# Substitution analysis of a minibinder against a probable chorismate pyruvate-lyase

The target is a probable chorismate pyruvate-lyase from Gammaproteobacteria, possibly a single domain of the full protein. Its modelled binding site centres on a helix bearing charged and hydrophobic side chains, along with the loop that follows it.

Target sequence: MSFTSEPRWHRHKRGPASPANGPLRSWLLDRGSLTERLIKLSHGDFGVQVIRQQMSLPRPSERKALAMRHHQLALIREVILLGGGRPWVYARSVIPQTSLNGRLRGLRKLDNRPLGALLFSDPHMRRGAIELTCQDTRQLPLPGPLQGIQATIPGRRSLFWLDNKPLLVCEMFLPEFTPYNTPL

Starting minibinder, 72 residues: MTRKERRDNEEVVRLARADLRRRGLRPPSRAEMRRRLRALKRRNGLKGNRGISRKTLVEVLARQQARRLRAQ

This is the structural model for those sequences.
């Protein structure tokens, strides 16, 4: 039994155990706007449900990925991305307190608006390498309303930079995500 | 709403209606398509046209109309 509070993240790999060898390959490896793809897939019925948003300490791998100091706080935003009212994606965003200025200043008041629309609205936005994971939610439960999901689910994360300020975005693809059965 | 945003919205409306005509489908009026574009943005939590491509807005609006026509 793992006692870690986070899944293990790996650079994109083509080995047989990689989630990129499964039905969600094109979704996990797409470097474009997931928000835009979900709006298309849902036929314009996409939504954001906020689970929680608060200043807190990031997880160890998140702190390391963001080059944060051990005591440094981040705005941690956890949401459900809904398609046709169904939970498709769990998203966790980690924004160091030092990044909460400029274009990212308004994130405290984003409410149910999609973060991806903000990120991809800036032509100078940069995106780092995609890391992949599989999370067994029986061992590492999802938060809030997602606690009842018991499955091994794939996920991705990457760094983003706006105005040279970093943030980390993680997306876990939930069992009701329709491309599991009809990959695109 | 800014002058640029209004201009962009009219282009989306024009392109969506043109796409439907190319597919042999009856487009809604320009006024109705404008209402649907506003509703699409509101339903999806979008502010103006930032963060979503014109192509995606056109595609979704056209597909929604096609679905409505098939349901008749």
């Amino acid at each position: 039994m793992s006692f870690t509070s986070e899944p293990r993240w790996h650079r994109h790999k083509r080995g047989p155990a990689s989630p990129a060898n499964g039905p969600l390959r094109s979704w996990l490896l797409d470097r474009g706007s997931l928000t835009e793809r979900l709006i298309k897939l849902s036929h314009g019925d996409f939504g954001v449900q906020v689970i929680r948003q608060q200043m807190s300490l990031p997880r160890p791998s998140e702190r390391k990925a963001l080059a944060m100091r051990h005591h440094q706080l981040a705005l941690i935003r956890e949401v459900i991305l809904l398609g046709g009212g169904r939970p498709w994606v769990y998203a966790r965003s980690v924004i160091p307190q030092t990044s909460l200025n400029g274009r990212l200043r308004g994130l405290r008041k984003l409410d149910n608006r999609p973060l991806g629309a903000l990120l991809f609205s800036d032509p100078h936005m940069r995106r780092g390498a995609i890391e992949l994971t599989c999370q067994d939610t029986r061992q590492l439960p999802l938060p809030g309303p997602l606690q009842g999901i018991q499955a091994t689910i794939p996920g991705r994360r990457s760094l983003f930079w706006l105005d040279n300020k970093p943030l980390l975005v993680c997306e876990m693809f939930l069992p009701e995500f329709t491309p599991y059965n009809t990959p695109l | 709403m800014t002058r640029k945003e209004r201009r962009d919205n009219e282009e989306v409306v024009r392109l969506a209606r043109a796409d439907l005509r190319r597919r042999g489908l009856r487009p809604p009026s320009r006024a109705e398509m404008r209402r649907r574009l506003r509703a699409l943005k509101r339903r999806n939590g979008l502010k103006g046209n930032r963060g979503i491509s014109r192509k995606t807005l056109v595609e979704v609006l056209a597909r929604q109309q096609a679905r409505r026509l098939r349901a008749q």

In the starting model, binder Asn44, Leu46 and Ile52 gather around target Ile39, while binder Ser53 and Thr56 hydrogen-bond to target Glu36. Binder Asn44 also hydrogen-bonds to the backbone of target Gly44 and Phe46.

All structures and binding changes come from a computational prediction of each variant's interface, and none is measured. Each round tests one substitution on the working design, the best sequence up to that point.

## Round 1: Gly45 to Ile

Binder Gly45, in the loop after helix 2, lightly contacts target Arg113 and Pro114. When Ile is introduced, the predicted complex is far weaker. The variant cannot be placed reliably on the target and is discarded. A branched side chain may not fit here, or the loop may need a backbone conformation that favors glycine.

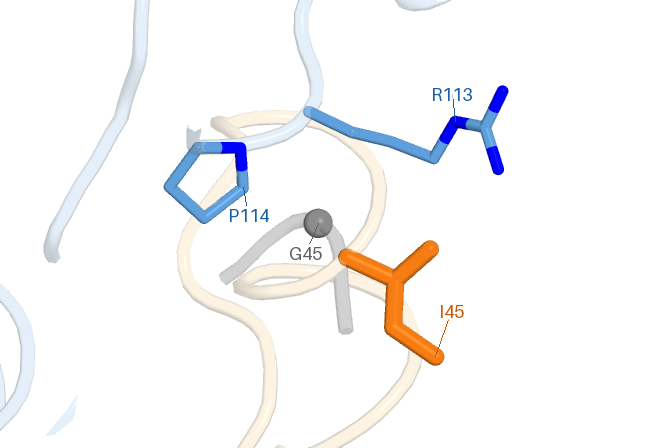
Gly45 to Ile is overlaid on the earlier pose, with the old residue gray, the new one orange, and target Arg113 and Pro114 blue. The close-ups each come from a single predicted structure, whose polar contacts are dashed; the text counts only contacts that most of the models share.

## Round 2: Glu59 to Gln

Binder Glu59, in helix 3, forms a salt bridge with target Lys40. The Gln variant roughly keeps its predicted affinity, and the working design is unchanged. The binder adopts a different pose, with Gln59 against target Leu57, so this round says little about the value of the salt bridge itself.

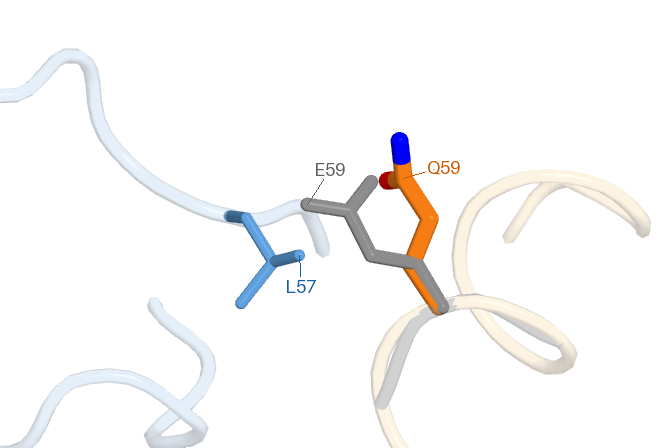
Glu59 to Gln is shown near target Leu57, with the two binders superimposed.

## Round 3: Glu59 to Met

Nonpolar Met replaces the same glutamate opposite target Lys40. The binder with Met59 is predicted to underperform the working design and is dropped. Its placement on the target is uncertain. Since neutral Gln is tolerated, lost polarity is a likelier cause than lost charge alone.

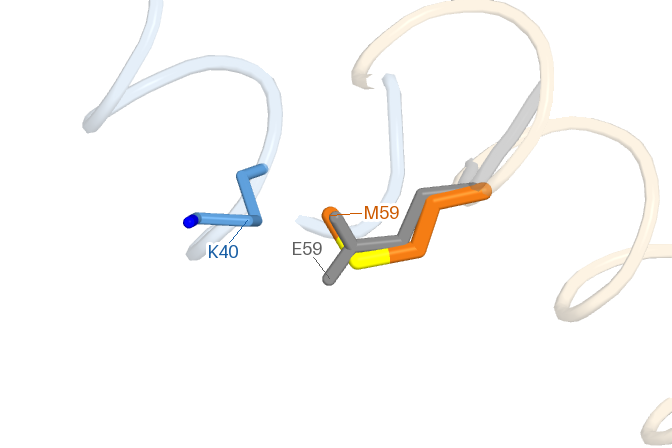
Glu59 to Met is shown beside target Lys40.

## Round 4: Ile52 to Leu

Ile52, in the binder loop, rests against target Glu36 and Ile39. With Leu in its place, the modelled complex is weaker, so Ile stays. Leu reaches the same target residues, and the contacts alone do not explain the loss. The branching of Ile may fit this surface more closely.

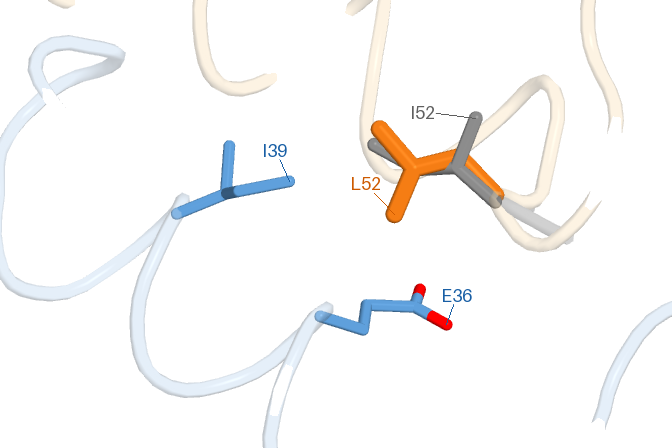
Ile52 to Leu is shown with target Glu36 and Ile39.

## Round 5: Arg43 to Ser

Binder Arg43, in helix 2, lies against target Asp45 and forms a salt bridge with it. The Ser variant loses predicted affinity and is not retained. Ser43 only grazes target Gly44 and Phe46. The short, neutral side chain probably cannot replace the reach and charge of arginine.

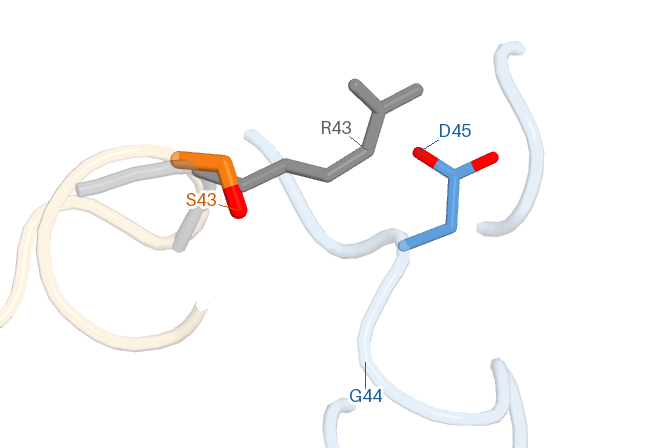
Arg43 to Ser is shown with target Gly44 and Asp45.

## Round 6: Val60 to Leu

Binder Val60, in helix 3, makes glancing contact with target Ile39, Lys40, His43 and Gly44. The binder with Leu60 falls far below the working design in predicted binding, and Val remains. No dependable pose emerges. Valine's light contacts may mark a confined space with no room for a longer side chain.

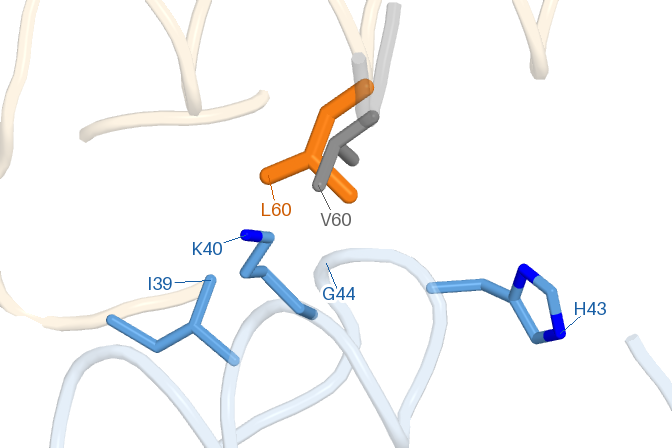
Val60 to Leu is shown among target Ile39, Lys40, His43 and Gly44.

## Round 7: Glu59 to Asp

This substitution shortens the binder's salt-bridge partner for target Lys40 while preserving its charge. When Asp is introduced, the computed complex is about as tight as before, and the working design keeps Glu. Asp59 has no persistent partner on the target, which suggests that the salt bridge is dispensable. Across Gln, Met and Asp, polarity best separates the outcomes.

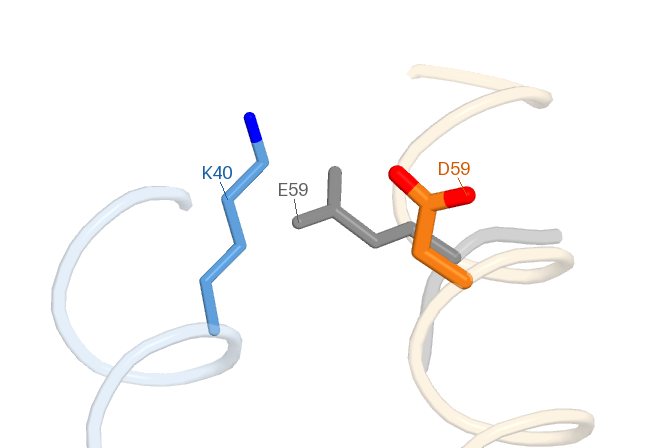
Glu59 to Asp is shown with target Lys40.

## Round 8: Gly51 to Tyr

Gly51, in the binder loop, brushes target Ala117, Phe120 and Ser121. The Tyr variant suffers a large loss of predicted affinity and is set aside. It has no well-defined position on the target. The loop probably passes too close to this target helix to accommodate a ring, although glycine's flexibility may also matter.

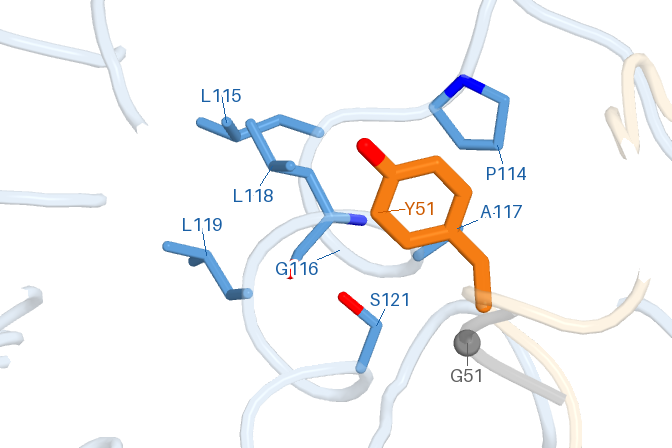
Gly51 to Tyr is overlaid on the earlier pose, near target Pro114 through Leu119 and Ser121.

## Round 9: Ile52 to Phe

An aromatic ring replaces the binder isoleucine that meets target Glu36 and Ile39. The binder with Phe52 is predicted to underperform the working design by a wide margin, so Ile again stays. The complex is no longer modelled with confidence. Together with the milder loss for Leu, this suggests a spot sensitive to both shape and size.

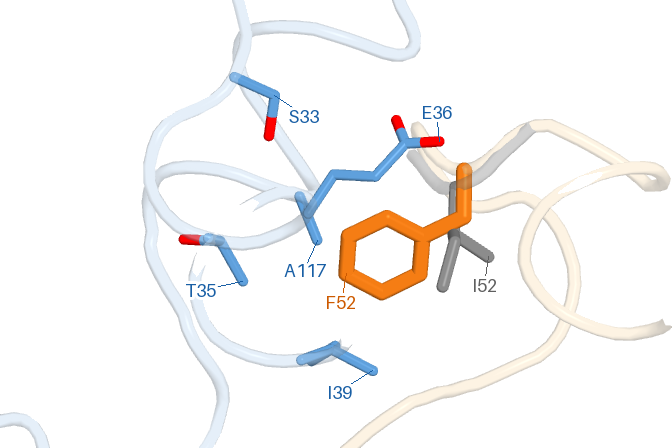
Ile52 to Phe is shown with target Ser33, Thr35, Glu36, Ile39 and Ala117.

## Round 10: Gly45 to Arg

Binder Gly45, at the edge of target Arg113 and Pro114, now receives a long, positive side chain. When Arg is introduced, the predicted complex is far weaker, and Gly is kept. No reliable binding mode is found. Repulsion from target Arg113 could contribute, but neutral Ile is also very costly, so a need for glycine's size or backbone freedom fits both results better.

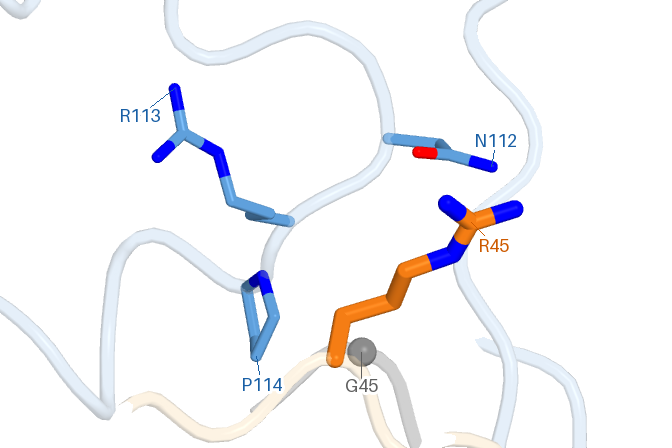
Gly45 to Arg is shown with target Asn112, Arg113 and Pro114.

## Round 11: Lys47 to Tyr

Lys47, in the binder loop, lies against target Arg113, bringing like charges together. The Tyr variant gains predicted affinity and becomes the working design. Tyr47 preserves the contact with Arg113. The gain plausibly comes from removing the repulsion while offering an aromatic ring, a good partner for arginine's flat, charged group.

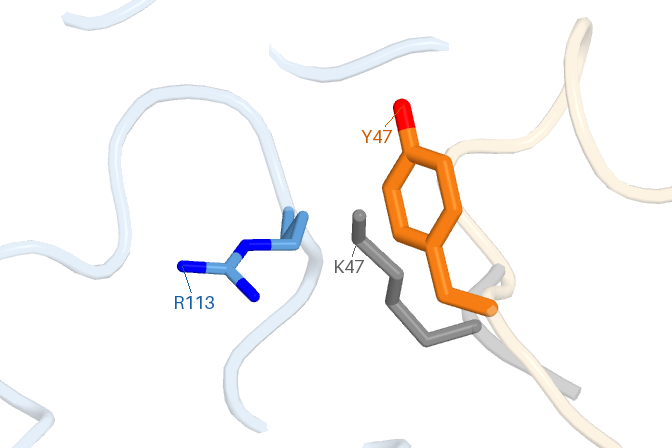
Lys47 to Tyr is shown beside target Arg113.

## Round 12: Thr56 to Ser

Binder Thr56, in helix 3, hydrogen-bonds to target Glu36 and nestles against Glu36 and Lys40. The binder with Ser56 is expected to bind far more weakly than the working design and is rejected. It shifts to another pose, where the new serine meets the target's own Ser56 and Leu57 and hydrogen-bonds to the Leu57 backbone. Because serine retains the hydroxyl, threonine's methyl group probably matters, through packing or by orienting the hydrogen bond.

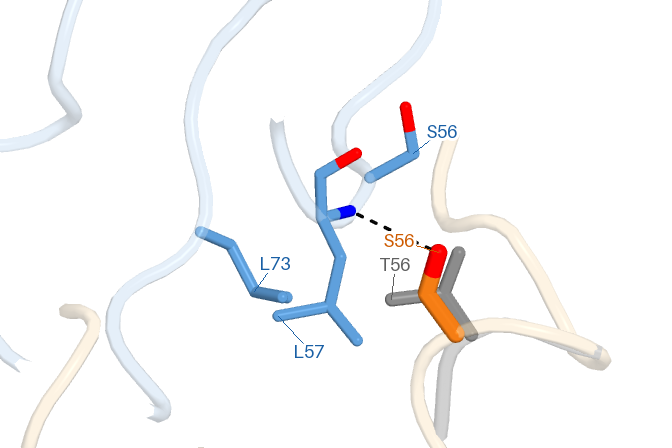
Binder Thr56 to Ser is shown near target Ser56, Leu57 and Leu73, with the two binders superimposed.

## Round 13: Arg36 to Gln

Binder Arg36, in helix 2, has no consistent contact with the target. When Gln is introduced, the modelled complex is tighter, and Gln36 joins Tyr47 in the working design. Gln36 does not engage the target either, but binder Arg63 now rests against target His43 and hydrogen-bonds to it. The effect appears indirect: removing a charge from this arginine-rich binder may let its helices settle differently.

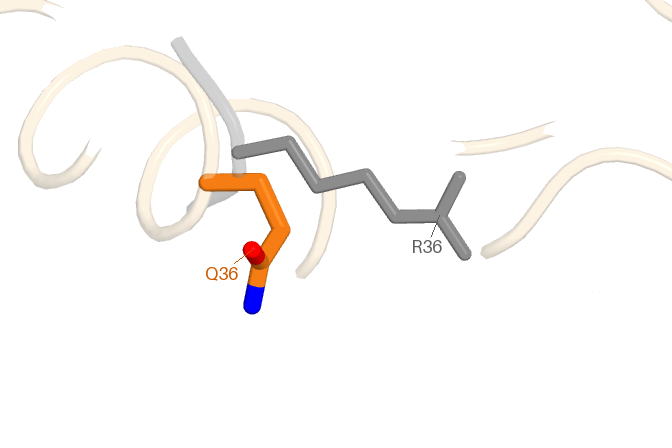
Arg36 to Gln is shown, with no target residue close enough to draw.

## Round 14: Ser53 to Ala

Ser53, in the binder loop, holds target Glu36 through both side-chain and backbone hydrogen bonds. The Ala variant loses computed affinity, so Ser is retained. Ala53 only skims Glu36, and the contact between binder Arg63 and target His43 also disappears. The hydroxyl probably anchors the loop on the carboxylate and helps position helix 3.

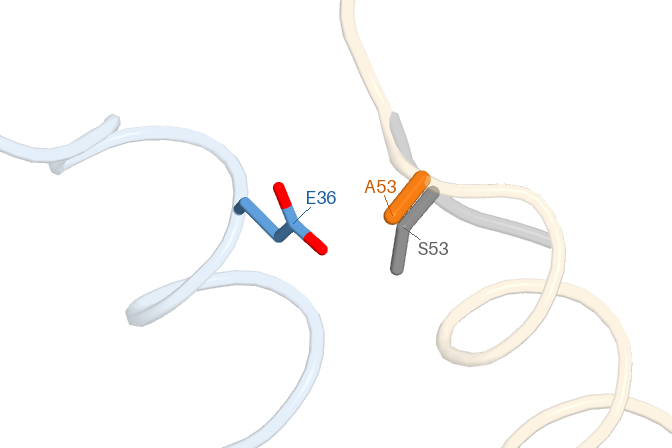
Ser53 to Ala is shown with target Glu36.

## Round 15: Arg38 to Ala

Binder Arg38, in helix 2, makes no lasting interaction with the target. The binder with Ala38 is predicted to outbind the working design and replaces it. Ala38 also lacks a stable target partner, so the contacts do not explain the gain. Alanine's preference for helices or reduced crowding of positive charge may contribute.

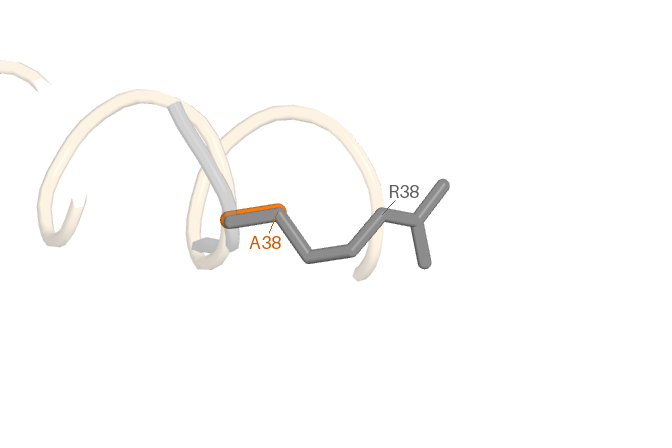
Arg38 to Ala is shown, with no target residue within drawing range.

## The resulting design

The best design combines Lys47 to Tyr, Arg36 to Gln and Arg38 to Ala. Its predicted binding is far better than that of the starting design, and its interface is modelled with confidence.

Final sequence: MTRKERRDNEEVVRLARADLRRRGLRPPSRAEMRRQLAALKRRNGLYGNRGISRKTLVEVLARQQARRLRAQ

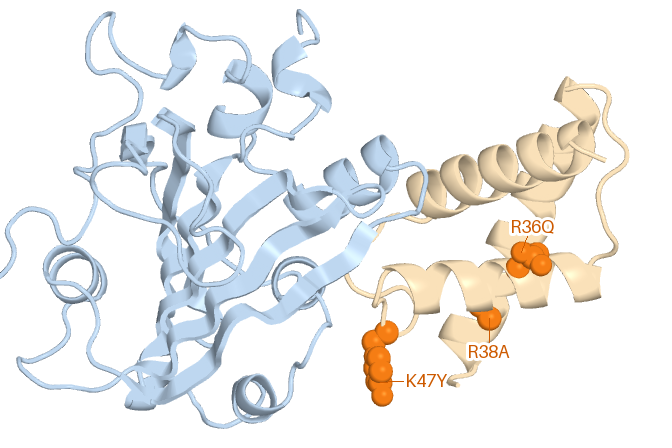
The final complex shows the target in pale blue and the binder in pale orange, with binder Gln36, Ala38 and Tyr47 as orange spheres.

## What the target favors in a binder

The predictions favor a close fit around target Glu36 and Ile39. Glu36 is best served by the hydroxyls of binder Ser53 and Thr56, with Thr strongly preferred to Ser at position 56. Ile39 is covered by binder Leu46 and Ile52, where Ile is preferred to Leu and especially to Phe. Binder Asn44 and Gln64 hydrogen-bond to the target backbone, while binder Leu40, Arg50 and Arg63 meet target Gly44, Ser121 and His43, respectively. These positions, like Leu46, are untested.

Opposite target Arg113, the models prefer neutral, aromatic Tyr to Lys at binder position 47. Position 59 accepts the polar residues tried, with or without a salt bridge, but disfavors Met. Replacing binder Arg36 and Arg38, which lie outside the interface, improves predicted binding. Replacing Arg43 with Ser weakens it in the starting design, although that arginine's salt bridge is not among the final contacts.

Above all, the predictions favor keeping binder Gly45, Gly51 and Val60 small. Their light contacts with the target do not appear to signal spare room, and added bulk at these positions is best avoided.